# Side-chain swaps in a minibinder against eukaryotic translation initiation factor 1

The target was eukaryotic translation initiation factor 1 from Dictyostelia.

Target sequence: MSSIQNLNSADPFAEDSNLGGDSGISYVHIRIFQRSGRKAVTTVEGLPPKIDLKKILKHLKKSLNCNGNIVEEENLGMIIKLQGDKRKEIALFLIEEKISQKPSIKIHGF

Starting minibinder sequence: SPAAAVAEADAIFDEAAKEIDANEGNKPAQIRILEKYIAKLEKVKEKGNRDYAEILMDMLRDELKKVRS

A model of the two together, with the target as the first chain:
Amino acid sequence: MSSIQNLNSADPFAEDSNLGGDSGISYVHIRIFQRSGRKAVTTVEGLPPKIDLKKILKHLKKSLNCNGNIVEEENLGMIIKLQGDKRKEIALFLIEEKISQKPSIKIHGF
Amino acid sequence: SPAAAVAEADAIFDEAAKEIDANEGNKPAQIRILEKYIAKLEKVKEKGNRDYAEILMDMLRDELKKVRS
Repeated sequence: MSSIQNLNSADPFAEDSNLGGDSGISYVHIRIFQRSGRKAVTTVEGLPPKIDLKKILKHLKKSLNCNGNIVEEENLGMIIKLQGDKRKEIALFLIEEKISQKPSIKIHGF
Repeated sequence: SPAAAVAEADAIFDEAAKEIDANEGNKPAQIRILEKYIAKLEKVKEKGNRDYAEILMDMLRDELKKVRS
């Protein structure tokens, strides 16, 4: 019943239409970093290696109406950064698009 | 509806955060607040989008562990 083939909007066009959690699976970590005032930044790390991060970023910026970019962190790999507190919205997106195996999503912060 | 369940879970989580902030430094109260809102999310989990509700519950459970430690 999944909409894995419909992940085209999030662009997992890779050959993994049945992206399982068999190998390379680790937690997707969603974190918030608050600056002085209300300029929060949300980060997403640990997305499956076959996922096209640029297309996901483009989709999230459009759907959440926010700025964002991708950065490379030496110990964490490629990380998506989005302006604002988008933790819950990102988690919902990952669940509904079947991009990450549940319950492999960890949101940090309260 | 699934969308309604998501909105309800979001509201419950936001209320929990407000009550926790209002009780800063009061660990017994924060424990009771967290347990209350975890139970509320448990009921919403049964209404739809179980995985989303579970993720929000895990955030509250992690905070509960931190407060109890």

Every structure here was predicted, and every verdict on binding was inferred from those models rather than measured.

## 1. A17T

The swap A17T, in helix 1 of the starting binder, was predicted to be damaging. Alanine had rested against the target's F110, whereas the threonine variant could not be placed reliably on the target. Threonine branches at its β-carbon and sits less comfortably in a helix, which may have mattered so close to the aromatic ring. The starting design remained the current lead.

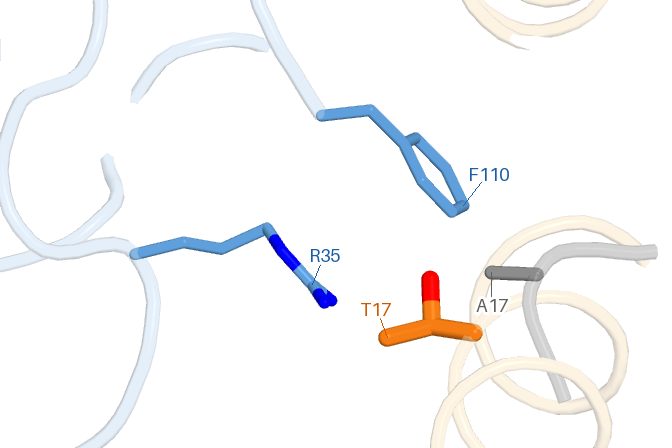
A17T is shown with the old side chain in gray, the new one in orange, and target residues R35 and F110 in blue. Dashes in these pictures mark polar contacts in a single prediction; the text counts only contacts that most of the models share.

## 2. D10Q

Also in helix 1, D10Q came out as strongly damaging in the prediction. The aspartate had formed a salt bridge with the target's K88. Glutamine removed the charge and lengthened the side chain, but with no trustworthy model of the complex, this variant alone could not separate those effects. It was set aside.

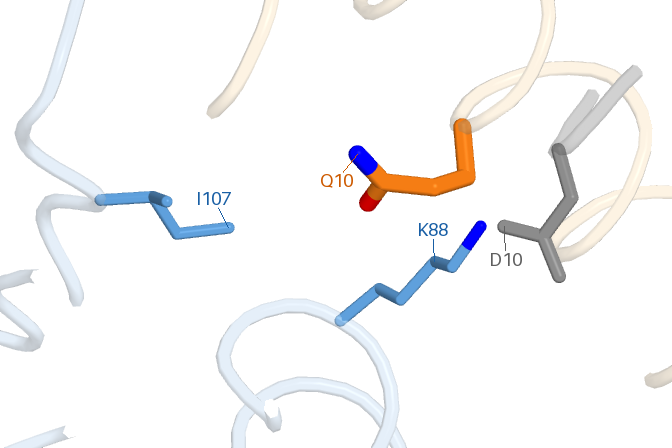
D10Q is shown with target residues K88 and I107.

## 3. D10N

At the same position, D10N was predicted to be strongly advantageous. The salt bridge disappeared, and asparagine only grazed the target's K88. Since both amides are neutral, loss of charge alone could not account for the glutamine result, and its extra methylene was the likelier problem.

The contacts did not explain why asparagine beat aspartate. One possibility is that the binder's D14, which also paired with K88, made a second acid one helical turn away unnecessary or repulsive. The D10N variant became the current lead.

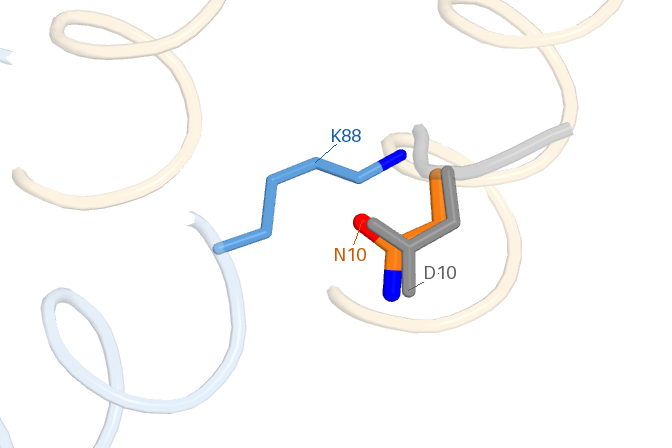
D10N is shown beside the target's K88.

## 4. L56D

Introducing L56D into helix 3 was predicted to be severely damaging. Leucine had lain against the target's K88, and with aspartate no dependable binding arrangement emerged. An acid near a lysine can look attractive, but much of a lysine side chain is hydrocarbon. Leucine probably covered that nonpolar stretch, where a carboxylate would be costly to shield from water. L56 was kept.

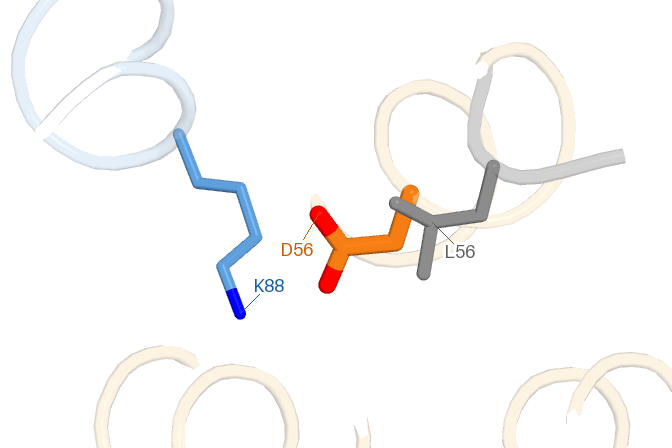
L56D is shown next to the target's K88.

## 5. D62G

Farther along helix 3, D62G was also modelled as strongly damaging. Aspartate had made a salt bridge with K106 on a target strand, while glycine made no lasting contact with the target. Both the missing charge pair and glycine's tendency to loosen helices were plausible causes. The current lead kept D62.

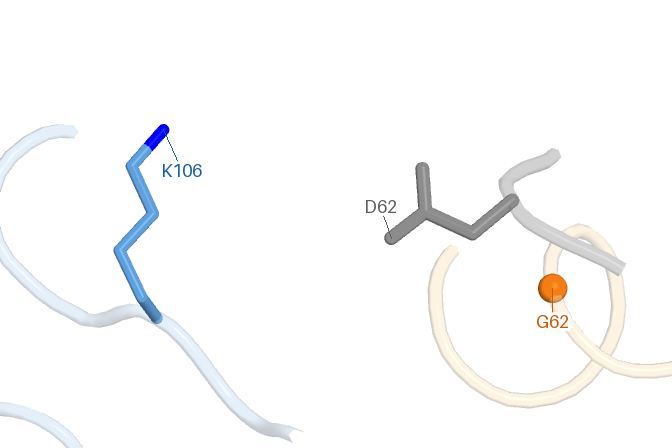
D62G is shown with the target's K106.

## 6. Y52E

For Y52E, near the start of helix 3, the predicted effect was severely damaging. Tyrosine had spread across K88, L92 and I95 on the target's helix, and the glutamate variant had no convincing placement. A flexible, charged side chain was probably a poor substitute for a broad ring on this largely nonpolar surface. The swap was dropped.

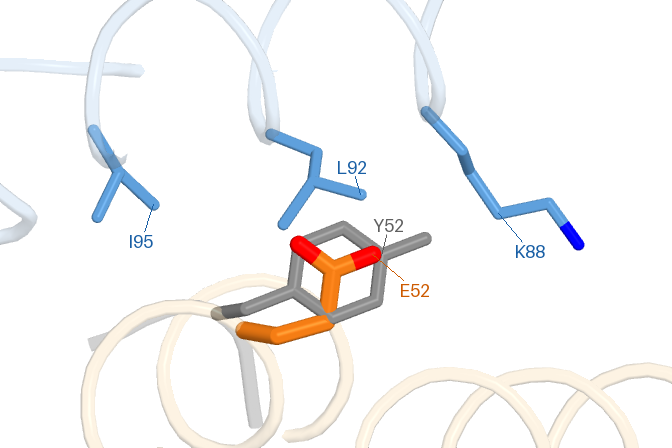
The Y52E variant is laid onto the earlier design's pose, with target residues K88, L92 and I95.

## 7. D21K

The charge reversal D21K, in helix 1, was predicted to be advantageous. Neither residue made a persistent contact with the target, so direct contacts offered no explanation. Lysine favors a helix more than aspartate does, and it may also have improved the binder's own charge distribution. D21K joined D10N in the current lead.

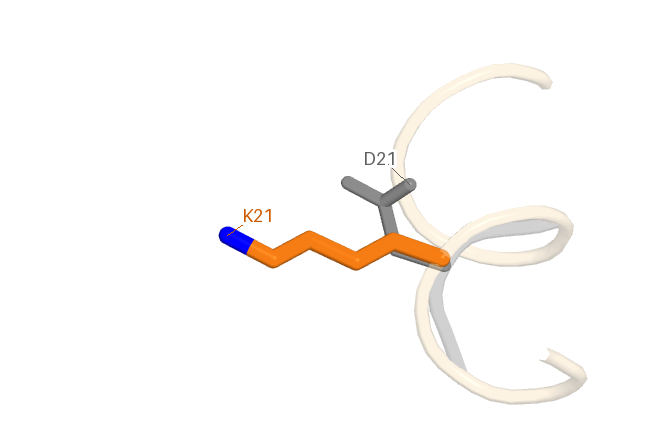
D21K is shown on the binder, with no target residue near enough to be drawn.

## 8. N49H

In the loop before helix 3, N49H was predicted to be tolerated, leaving the design about level with the current lead. Asparagine had only brushed the target's L92, I95 and E96. Histidine settled against L92 and formed a hydrogen bond with E96. These closer contacts brought no clear benefit, perhaps because ordering a loop residue and displacing water offset them. The swap was not carried forward.

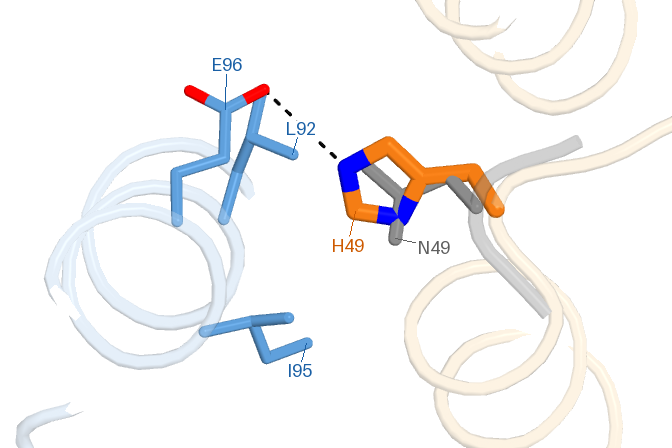
N49H is shown with target residues L92, I95 and E96.

## 9. M59F

M59F, in the middle of helix 3, was strongly damaging according to the prediction. Methionine had leaned on the target's I107. Phenylalanine kept that contact and also reached H108, G109 and F110.

Elsewhere, however, the binder's F13 and I20 lost their hold on the target's F110, and its L56 came away from the target's K88. The rigid ring seemed to gain its own contacts by disturbing the surrounding fit, which flexible methionine had accommodated. M59 stayed.

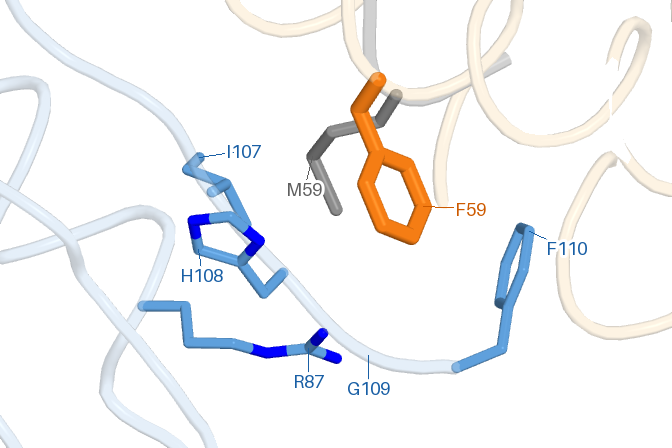
M59F is shown among target residues R87, I107, H108, G109 and F110.

## 10. L56Q

The helix 3 swap L56Q was predicted to be highly damaging. In place of leucine's packing against the target's K88, there was no reliable complex to inspect. Glutamine is neutral, so the earlier aspartate result was unlikely to reflect charge alone. Together the variants suggested a need for a nonpolar side chain, and the current lead retained leucine.

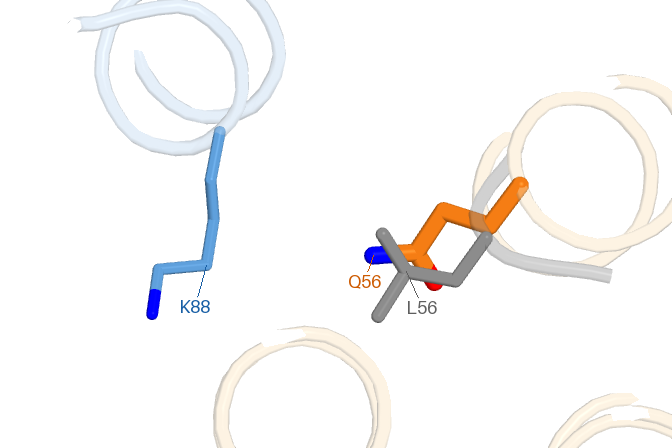
L56Q is shown beside the target's K88.

## 11. D62G

D62G was tried again, now in the current lead carrying D21K, and was again predicted to be strongly damaging. As before, the salt bridge to the target's K106 vanished and no stable contact replaced it. The benefit of the helix 1 lysine evidently did not make D62 dispensable, and the aspartate was retained.

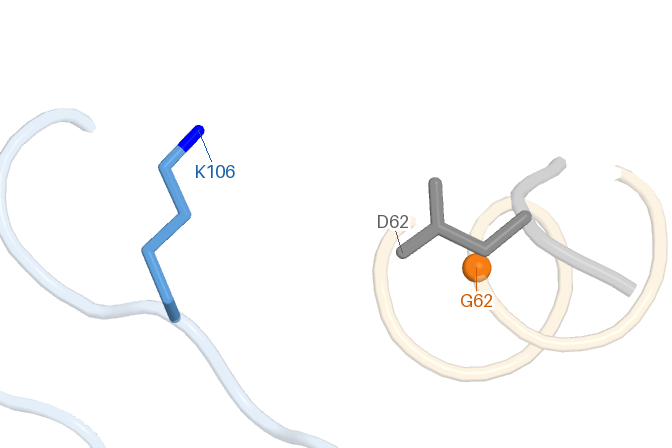
D62G is shown near the target's K106.

## 12. D62S

With D62S, the predicted outcome was likewise strongly damaging. Serine lost the salt bridge to the target's K106 and held no other steady contact across the interface. Because serine lacks glycine's extreme flexibility, the missing charge pair became the simplest shared explanation, although neither replacement is a good helix former. The current lead was unchanged.

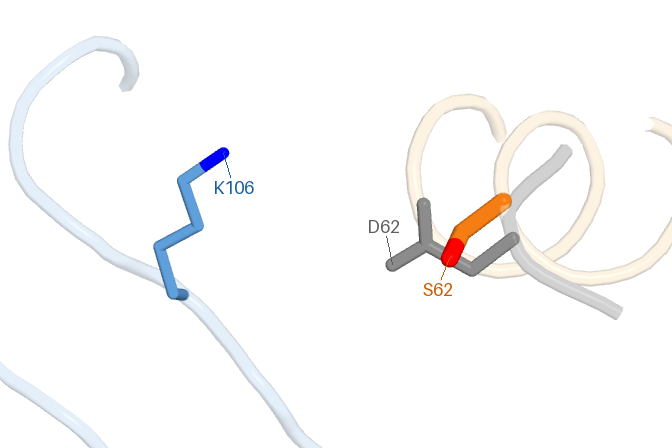
D62S is shown with the target's K106.

## 13. Y52E

Repeated with D21K present, Y52E remained severely damaging in the prediction. Tyrosine had still covered the target's K88, L92 and I95, and glutamate once more left the binder's position uncertain. Any attraction to K88 apparently could not make up for the lost ring, so Y52 stayed.

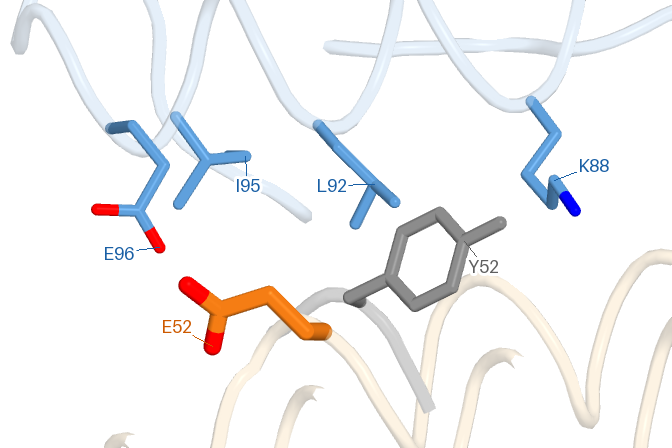
Y52E is shown with target residues K88, L92, I95 and E96.

## 14. E63D

Shortening an acid late in helix 3, E63D was predicted to be strongly damaging. Glutamate had packed against the target's F110, whereas aspartate made no sustained target contact. The binder's F13, I20 and L60 also lost contact with F110, and a new contact between its M59 and the target's R87 did not compensate.

With the charge unchanged, length was the likely issue. Glutamate's extra methylene may have helped hold F110 within the surrounding cluster of binder side chains. E63 was kept.

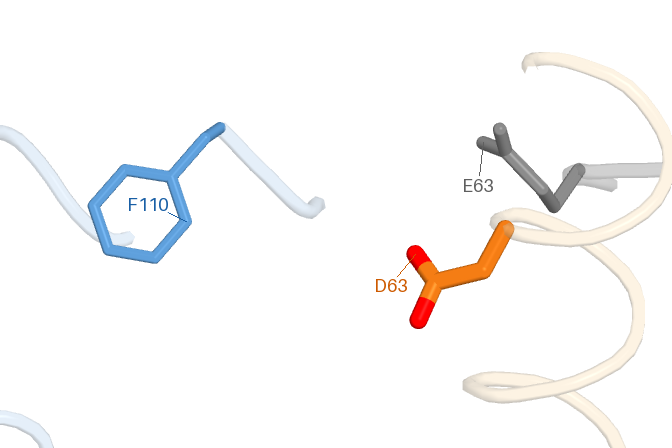
E63D is shown with the target's F110.

## 15. A17Q

Back in helix 1, A17Q was predicted to be advantageous. In the current lead, alanine only skimmed the target's F110, while glutamine packed against it. Glutamine is longer than threonine, unbranched at the β-carbon and comfortable in a helix, which could explain their opposite outcomes, though they were tried in different backgrounds. A17Q joined D10N and D21K in the current lead.

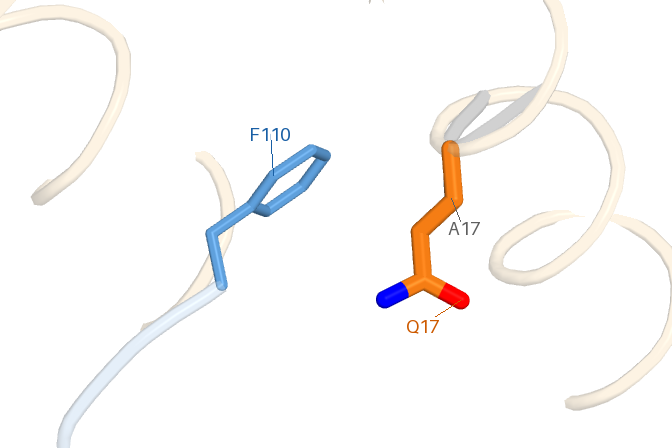
A17Q is shown with the target's F110, with the old binder laid onto the new pose.

## 16. Y52F

In helix 3, Y52F was predicted to be severely damaging. Tyrosine had lain across the target's K88, L92 and I95, yet keeping the ring and removing only the hydroxyl left no credible bound arrangement. Loss of the ring therefore could not be the whole story at this position. The hydroxyl may have supported a polar interaction or suited a partly exposed edge, but the packing contacts did not reveal its role. The swap was not adopted.

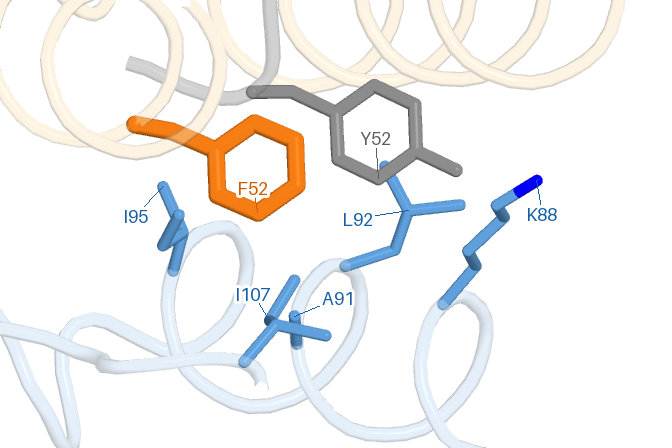
Y52F is shown with target residues K88, A91, L92, I95 and I107.

## The best design and what the target favored

The best design carried D10N, A17Q and D21K. Together these swaps were predicted to be strongly advantageous over the start, and the interface was modelled with confidence.

Final minibinder sequence: SPAAAVAEANAIFDEAQKEIKANEGNKPAQIRILEKYIAKLEKVKEKGNRDYAEILMDMLRDELKKVRS

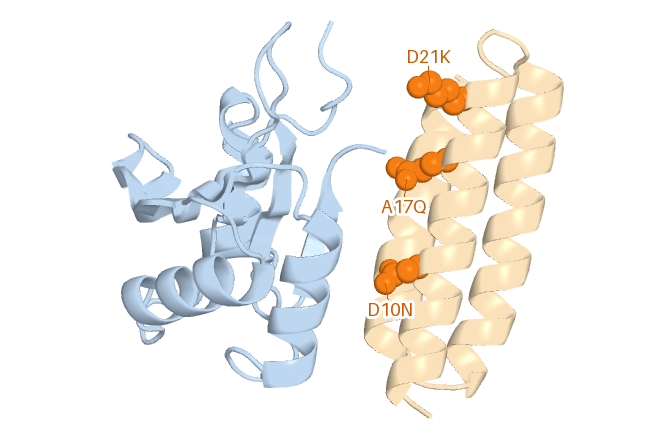
The whole final complex is shown with the target in pale blue, the binder in pale orange, and the side chains that differ from the start as orange spheres.

The predictions favored a binder that surrounded the target's terminal F110, here with F13, Q17, I20, L34, L60 and E63. Reach appeared to count: glutamine beat alanine at binder position 17, where threonine was damaging, and glutamate far outdid aspartate at 63.

Along the target's helix, the binder's V6, D51, Y52 and L56 covered the surface formed by K88, L92 and I95. The models favored tyrosine specifically at 52 and nonpolar leucine at 56. The binder's D14 supplied the salt bridge to K88, with short, neutral asparagine preferred nearby at 10.

On the target's strand, the binder's I55 met I105 and I107, flexible M59 met I107, and acidic D62 paired with K106. Away from the interface, lysine was preferred to aspartate at binder position 21. The roles of V6, F13, D14, I20, L34, D51, I55 and L60 rested on modelled contacts alone, since none was swapped.

The predictions argued against polar replacements for L56, a rigid ring at 59, removal of the acid at 62 and glutamine at 10. They also argued against treating Y52F or E63D as safe conservative swaps, because losing a single hydroxyl or methylene there was computed to be strongly damaging.